Engineer: How do you grip a site where charged loops flank strands that mix greasy and polar side chains? Any polar group buried there gives up water and needs a new partner. The target is transcription elongation factor 1 homolog from Microsporidia, and the binder is a nanobody, numbered sequentially.

Target: MGRKKVRRAKIKKPRTILPLEKRFACPKCNQDSVVQCKVIKHQSKGYAICTVCQAQFRCEANNLTNPIDIYSEWIDECNK

Starting binder: QVQLVETGGGLVQAGGSLRLSCVASGGTESIISVGWFRQAPGKERDFVAGISRGGGSTYYQDSVKGRFTISRDNAKNTVYLQMNSLKPEDTAVYYCKALYIDYYGGGEYAPVWGRGTLVTVSS

Here is the predicted structure of the unmutated complex.
């Protein structure tokens, strides 16, 4: 019988801040390697953010979306 | 909750200098960017200067380049804006803005603003 008390069996630490595995140039401030892109799976959304000038882009995303896809959409929007 | 407090605003004559401070508290490890924005009367809030988390990259609005310097002191969780050679058109409320990762909201990026500090540059 073991039990119970649901032990703290899965004490989860807060998520670590994800390292920037791929960073891109910002289309607004032109600084290299300052844009990070992220897919938020629960919301089916993609985000690209410049960590220097804080320019942002948001788009729809799915489980096949990669960071470069988000960045490419941002570049396309900026060139419109 | 991440919180930002700006200080250092005031009245200064054209050509003068001011140093603004933005002190961050509350979950500062989740901050990925801090920058300065300003809003002149009747205008929209505009970007002024930004600095990367590690401090290695900075960017300035063209109209302040060469006059303003953004810097950070990580031990104090503080970002500074040194404003030199001030002009009347620099008159505005200056806001500090941080972007942070909201781990409890699913890892989204979320903004937080300070309350602002007024800078008035007289002729």
């Amino acid at each position: 019988m073991g039990r119970k008390k649901v032990r703290r069996a899965k004490i989860k630490k807060p998520r670590t801040i994800l390292p920037l595995e791929k960073r891109f140039a910002c289309p607004k401030c032109n600084q290299d390697s300052v844009v990070q892109c992220k897919v938020i799976k629960h919301q089916s959304k993609g985000y690209a953010i410049c960590t220097v000038c804080q320019a942002q882009f948001r788009c729809e995303a799915n489980n096949l979306t990669n960071p470069i896809d988000i960045y490419s959409e941002w570049i396309d929007e900026c060139n419109k | 909750q991440v919180q930002l407090v700006e200080t250092g605003g005031g009245l200064v004559q054209a050509g003068g200098s001011l140093r603004l401070s933005c002190v961050a508290s509350g979950g500062t490890e989740s901050i990925i960017s801090v920058g300065w924005f300003r809003q002149a009367p009747g205008k929209e809030r505009d970007f002024v200067a930004g600095i990367s988390r590690g401090g290695g990259s900075t960017y300035y609005q063209d109209s302040v380049k060469g006059r303003f310097t953004i810097s950070r002191d990580n031990a104090k969780n503080t970002v500074y804006l040194q404003m030199n050679s001030l002009k009347p058109e620099d008159t505005a409320v200056y806001y500090c803005k941080a972007l942070y990762i909201d781990y409890y909201g699913g890892g989204e990026y979320a903004p937080v603003w300070g309350r602002g500090t007024l800078v008035t540059v007289s002729s």

Analyst: Every structure and binding effect here is computed, and none of these binders has been made or assayed. The starting design is our first baseline, and all substitutions are in the binder.

Engineer: True or false: G35S/S57V/K97N is predicted to bind less tightly than the baseline.

Analyst: True, far less, with no reliable pose. Gly35 in CDR1 and Ser57 in CDR2 only graze the target, but Lys97 in CDR3 lies against and hydrogen-bonds target Gln54. Shorter asparagine may not reach.

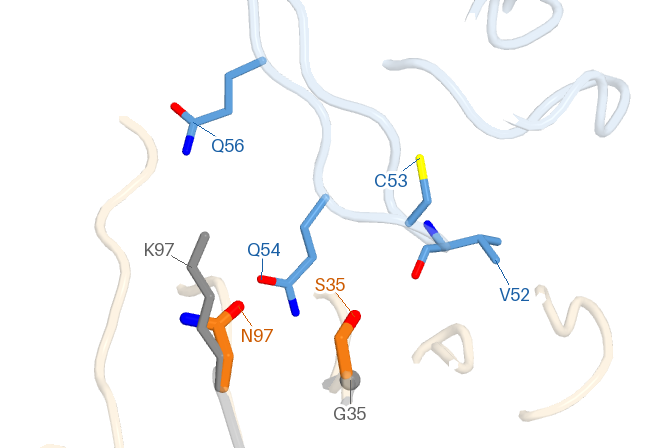
K97N and G35S overlaid on the baseline pose near target Gln54, with old side chains gray, new ones orange and target residues blue. These views use one predicted model apiece and draw its polar contacts as dashes; the text follows the consensus of the predictions, so the two can differ.

Engineer: So if I introduce G50K/S52G/Y109F, does binding go down?

Analyst: Yes, the prediction drops sharply, and placement becomes uncertain. Phenylalanine lacks the hydroxyl with which Tyr109 in CDR3 can bond target Gln36, while Lys50 may crowd target Val52.

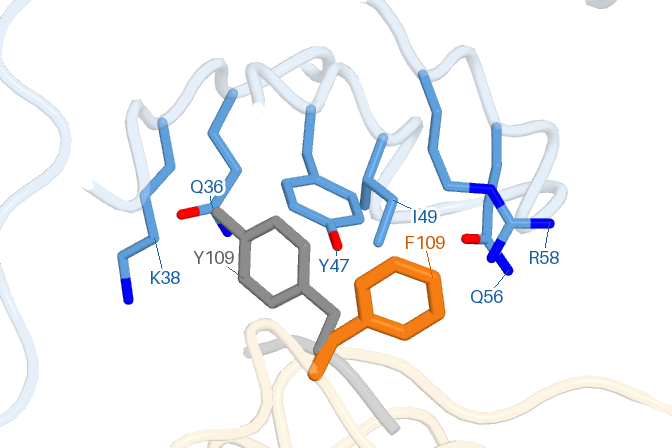
Y109F overlaid near target Gln36, Lys38, Tyr47 and Ile49.

Engineer: Label I32T/G35Y as gain, loss or neutral.

Analyst: A large predicted loss, without a settled pose. Both CDR1 residues make only light contact in the baseline, so lost contacts explain little. Tyrosine may not fit beside target Gln54.

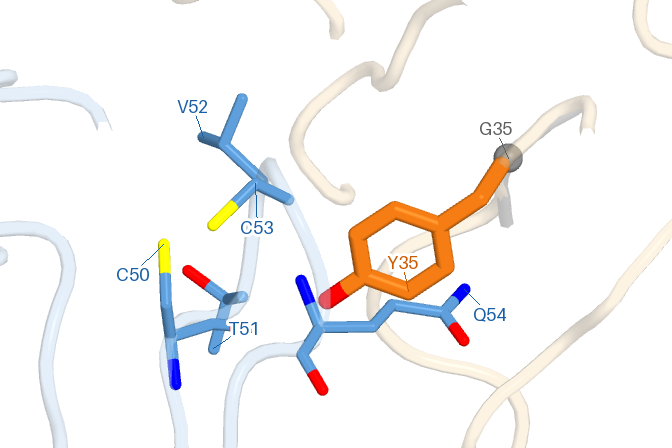
G35Y overlaid near target Cys53 and Gln54.

Engineer: What would you expect from V34P/L99W?

Analyst: Expect much weaker binding, with no dependable placement. Leu99 in CDR3 rests against target Ile49 and Gln54. Tryptophan may be too bulky there, or proline may distort the strand at binder position 34.

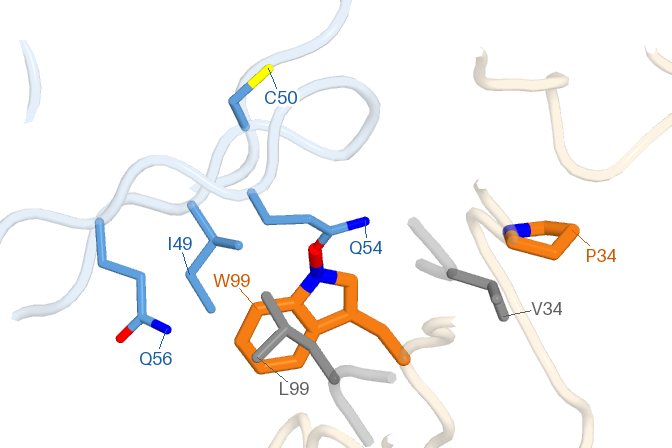
L99W and V34P near target Ile49 and Gln54.

Engineer: Does Y59S/E108Q/Y109Q strengthen the hold?

Analyst: No, predicted binding weakens, and the pose is unresolved. Tyr59 in CDR2 covers target Cys29 and Cys53, and Tyr109 spans target Lys38, Tyr47 and Ile49. Losing both rings plausibly matters more than neutralizing Glu108, which bonds target Gln43.

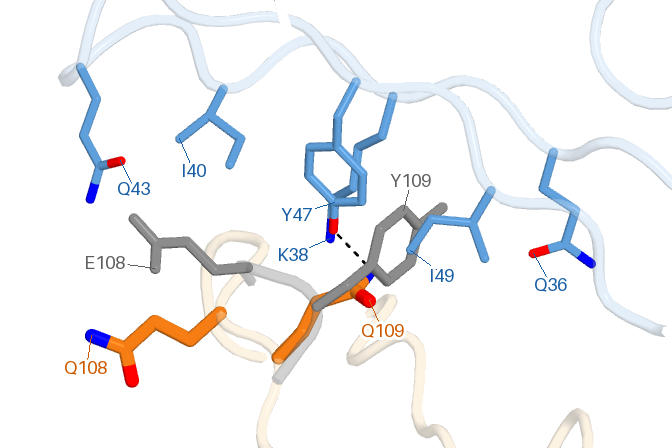
Y109Q and E108Q near target Lys38, Gln43 and Tyr47.

Engineer: True or false: E29Y/S30V/G35M binds less tightly.

Analyst: True, a large predicted drop with no trustworthy pose. Binder Glu29 and Ser30 have no lasting contacts to lose. Every replacement of Gly35 accompanies a loss, hinting at limited room, though none comes alone.

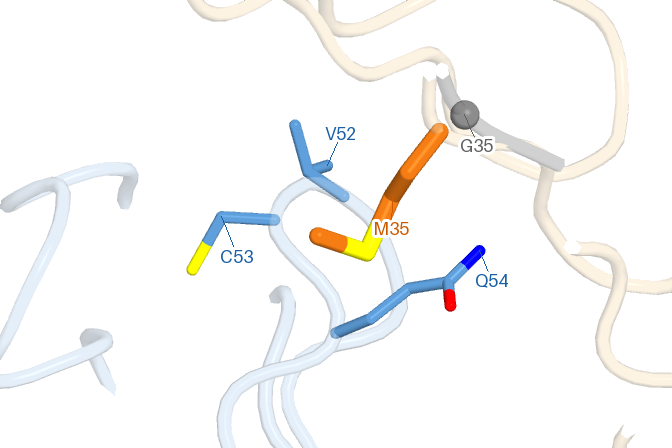
G35M overlaid near target Val52 and Gln54.

Engineer: If I introduce S57A/A98P, does binding go down?

Analyst: Yes, steeply in the model, which cannot place it reliably. Ser57 brushes target Val52 and Ala98 brushes target Gln54, which explains little. Proline might disrupt the strand entering CDR3.

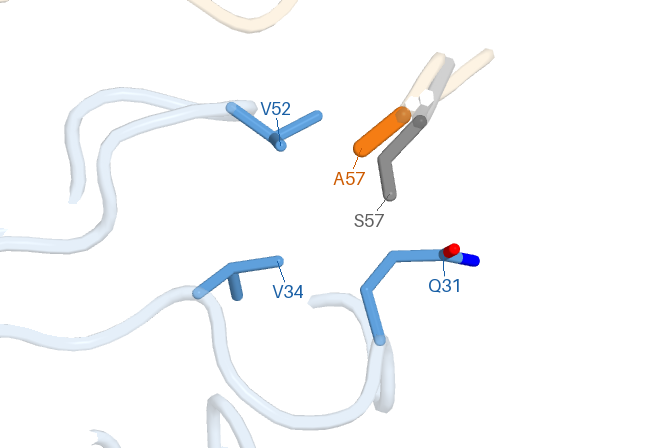
S57A overlaid near target Gln31, Val34 and Val52.

Engineer: Gain, loss or neutral for R53K/K97M/G107Y?

Analyst: A large predicted loss, with an uncertain pose. Methionine lacks the amine of Lys97, a possible partner for target Gln54. Gly107 bonds target Lys38 through its backbone, perhaps in a shape tyrosine disfavors.

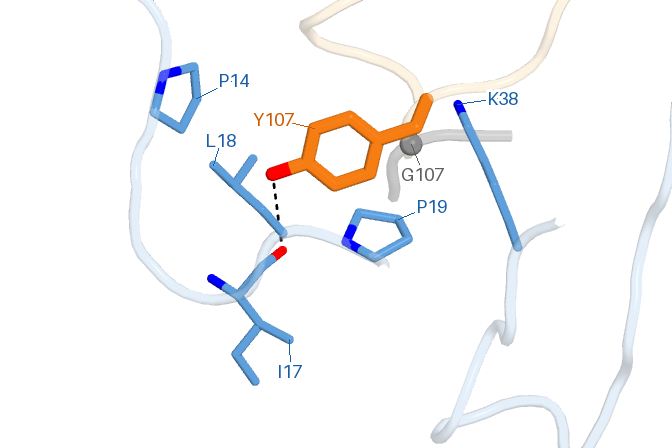
G107Y near target Ile17 and Lys38.

Engineer: What would you expect from S33M/Y103R/Y109H?

Analyst: Much weaker binding, probably, and no clear placement. Methionine lacks the hydroxyl of Ser33, which bonds target Gln54 and the Thr51 backbone. Histidine shrinks the ring at 109, and Arg103 could repel nearby target Arg15.

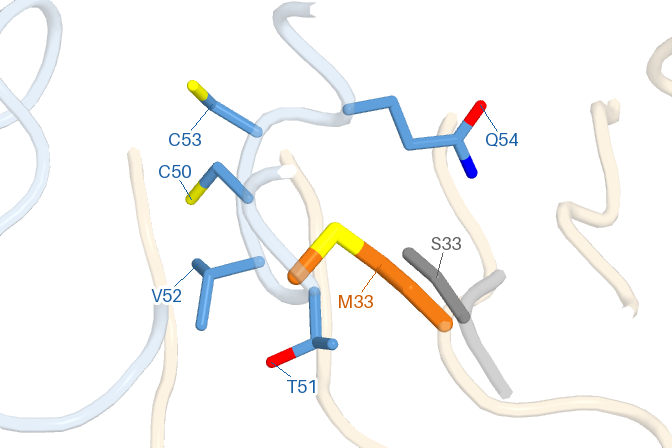
S33M overlaid near target Thr51 and Gln54.

Engineer: Does S52D/G55D/G105S strengthen the hold?

Analyst: Yes, predicted binding improves, making this the baseline. Ser52 in CDR2 only skims the target, whereas Asp52 forms a salt bridge with target Arg23 and bonds target Thr51. Asp55 approaches that arginine too, and Ser105 grazes target His42 and Gln43. Binder Ile32 settles against target Ile17 and Ile49, though Tyr109 loses its bond to target Gln36. Charge pairing may help, but no substitution is isolated.

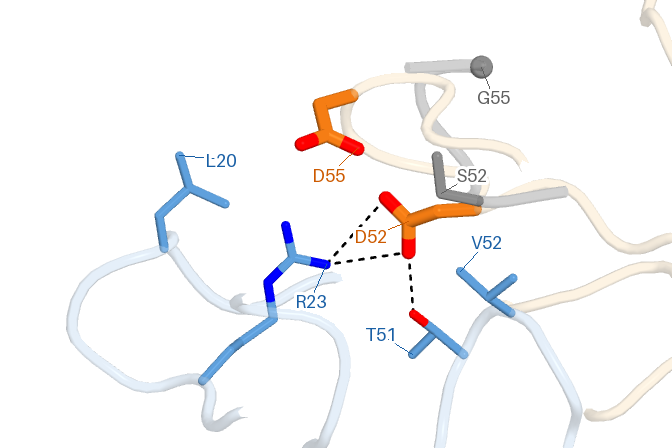
S52D and G55D near target Arg23 and Thr51.

Engineer: True or false: I32V/D52I/Y109L binds less tightly.

Analyst: True, far less by prediction, with no firm pose. Ile52 cannot pair with target Arg23, while Val32 and Leu109 offer less surface around target Ile49.

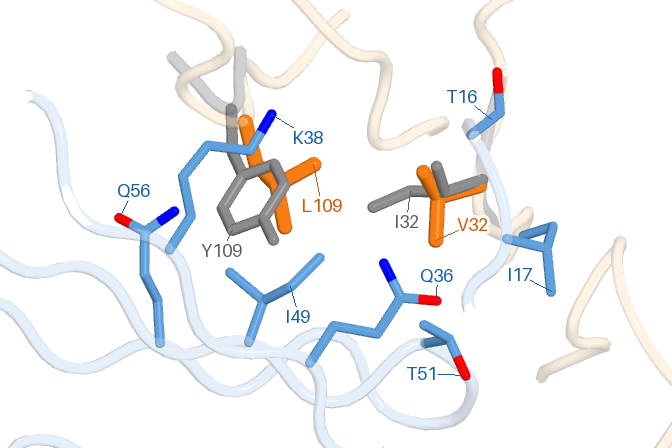
Y109L and I32V overlaid near target Ile17, Lys38 and Ile49.

Engineer: So with R53W/L99Y, does binding go down?

Analyst: Yes, modelled binding falls sharply, and the pose is doubtful. In this baseline, Arg53 in CDR2 leans on target Ile17 and Leu99 on target Gln54. Both become aromatic, and this step cannot separate their effects.

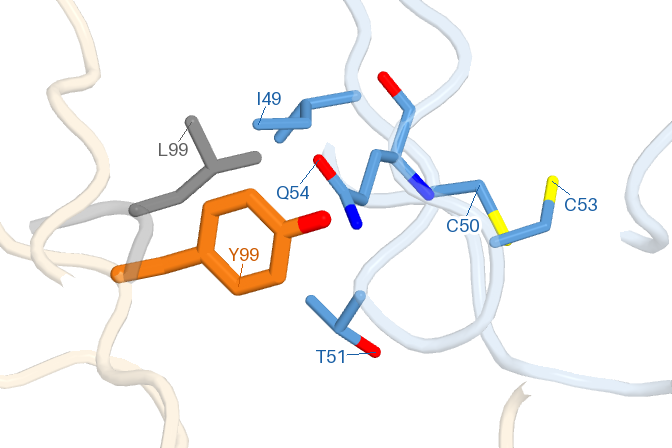
L99Y near target Ile49 and Gln54.

Engineer: Label I31L/D52E/D55S.

Analyst: A predicted loss. Glu52 keeps the links to target Arg23 and Thr51, and Leu31 still grazes target Thr16, but Ser55 loses touch. Binder Ser33 releases target Gln54, and Ile32 trades target Ile49 for Thr51. Longer glutamate may shift its neighbors, so a preserved salt bridge guarantees little.

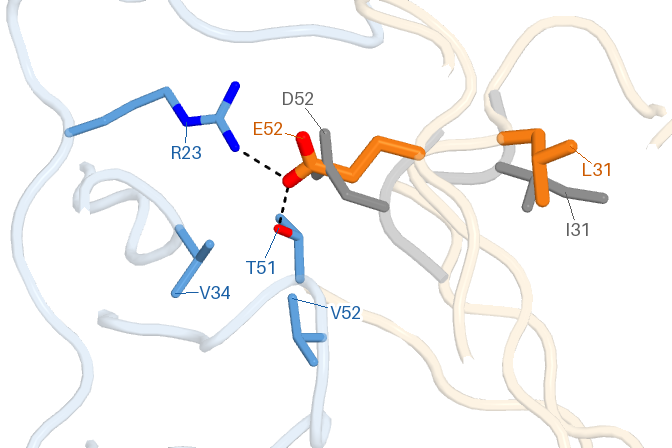
D52E and I31L, with target Arg23 and Thr51.

Engineer: What would you expect from R53Q/I101S?

Analyst: Expect far weaker binding and no stable placement. Arg53 meets target Ile17, and Ile101 in CDR3 meets target Thr16. Shorter, polar replacements probably cover that loop poorly.

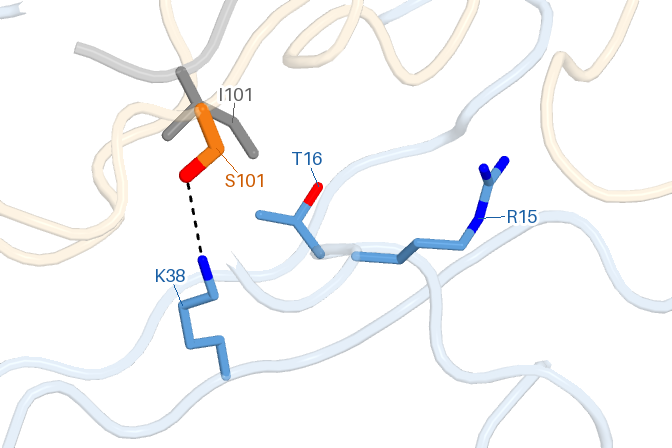
I101S near target Arg15 and Thr16.

Engineer: Does E29D/S33T/L99Y strengthen the hold?

Analyst: Yes, by a large predicted margin, and it becomes the baseline. Tyr99 reaches target Ile49 as well as Gln54. Thr33 keeps the bond to the target Thr51 backbone but drops the one to Gln54, and Asp29 retains the backbone bond to target Thr16. Binder Phe37 and Thr58 gain target Gln54 and Gln31, respectively, while Glu108 releases target Gln43. Since Tyr99 works here, Trp53 may explain the earlier loss, or tyrosine may need these companions.

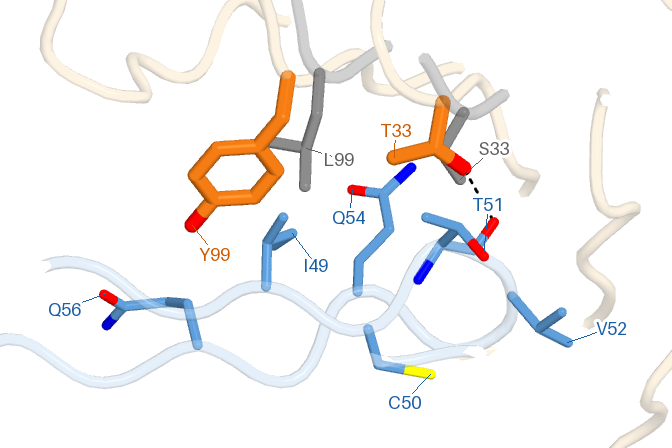
S33T and L99Y near target Ile49, Thr51 and Gln54.

Engineer: True or false: S30D/D52S binds less tightly.

Analyst: False, it is predicted to bind more tightly, so the baseline takes both substitutions. Where Ser30 only brushes target Thr16, Asp30 forms a salt bridge with target Lys13. Restored Ser52 gives up target Arg23 but nestles against Thr51, bonding backbone to backbone. The Arg23 bridge is thus dispensable here, perhaps offset by the new one and a closer fit.

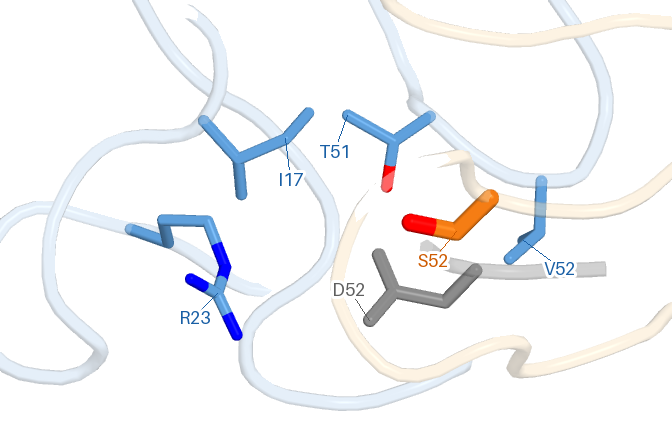
D52S near target Arg23 and Thr51.

Engineer: If I introduce G50M/Y59D, does binding go down?

Analyst: Yes, heavily in the prediction, with no credible pose. Aspartate puts charge where Tyr59 covers target Cys29, Val52 and Cys53, probably a poor match. Met50, like Lys50, may lack room.

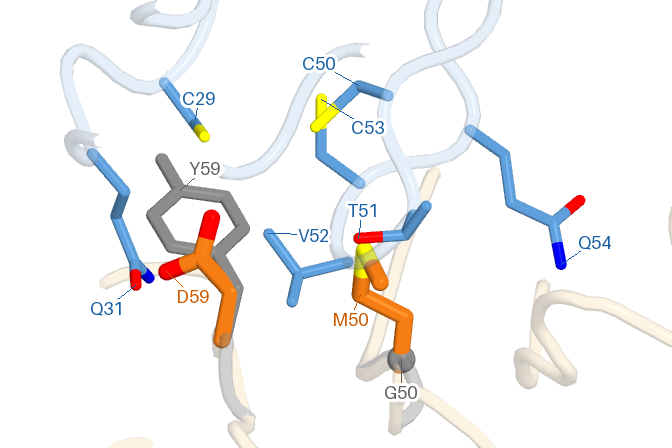
Y59D and G50M overlaid near target Cys29, Val52 and Cys53.

Engineer: Gain, loss or neutral for Y59F/S105P?

Analyst: A large predicted loss, and placement is unclear. Phe59 keeps the ring, and the missing hydroxyl has no evident partner. Ser105 now bonds target Gln43 through its backbone, which proline, rigid and lacking an amide hydrogen, may upset.

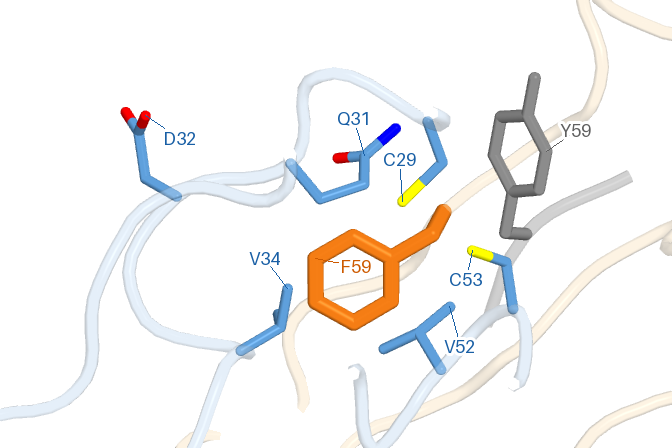
Y59F near target Cys29, Val52 and Cys53.

Engineer: What would you expect from D29A/Y99R/Y103S?

Analyst: Expect much weaker binding, in a different pose. Arg99 leaves target Ile49, Gln54 and Gln56 for Ala25 and a salt bridge with target Asp32. Binder Ala29 loses target Thr16, and Ser103 loses the ring's contact with target Lys13 and Pro14. The new bridge apparently cannot compensate.

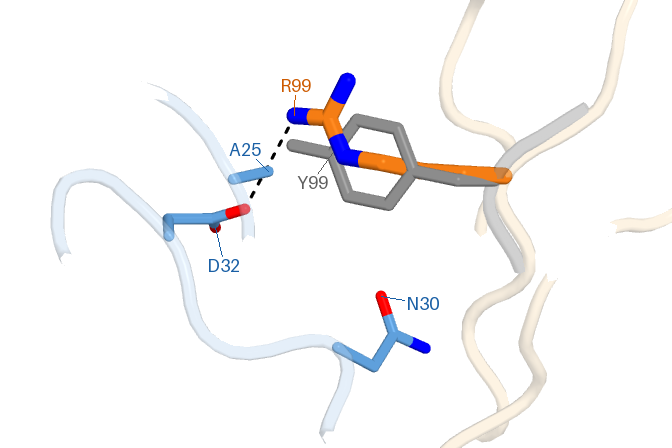
Y99R near target Ala25 and Asp32, with the old binder laid onto the new pose.

Engineer: Which design comes out best?

Analyst: The baseline reached with S30D/D52S. It carries E29D/S30D/S33T/G55D/L99Y/G105S relative to the start and is predicted to bind far better, with a confidently modelled interface.

Final binder: QVQLVETGGGLVQAGGSLRLSCVASGGTDDIITVGWFRQAPGKERDFVAGISRGDGSTYYQDSVKGRFTISRDNAKNTVYLQMNSLKPEDTAVYYCKAYYIDYYSGGEYAPVWGRGTLVTVSS

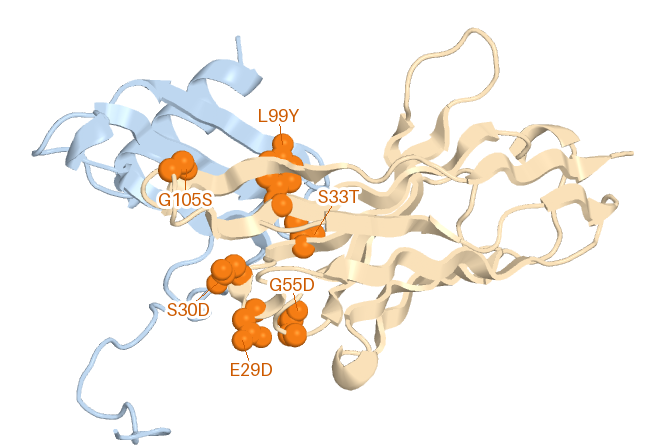
The final complex, target pale blue and binder pale orange, with changed side chains as orange spheres.

Engineer: What does this target want from a binder?

Analyst: The predictions favor tyrosines at binder positions 59, 99 and 109, covering the target's cysteine patch and the strands around its Ile49, with Lys97 against target Gln54. They favor small hydroxyl residues at 33 and 52 beside target Thr51. Along the target's basic loop, they favor Asp30 opposite Lys13, with Ile32, Arg53, Ile101 and Tyr103 supplying nonpolar contact.

They disfavor replacing the binder's glycines at 35, 50 and 107, putting proline at 34, 98 or 105, and swapping the contact tyrosines for small or charged residues. Because the substitutions always come in groups, each preference remains an inference.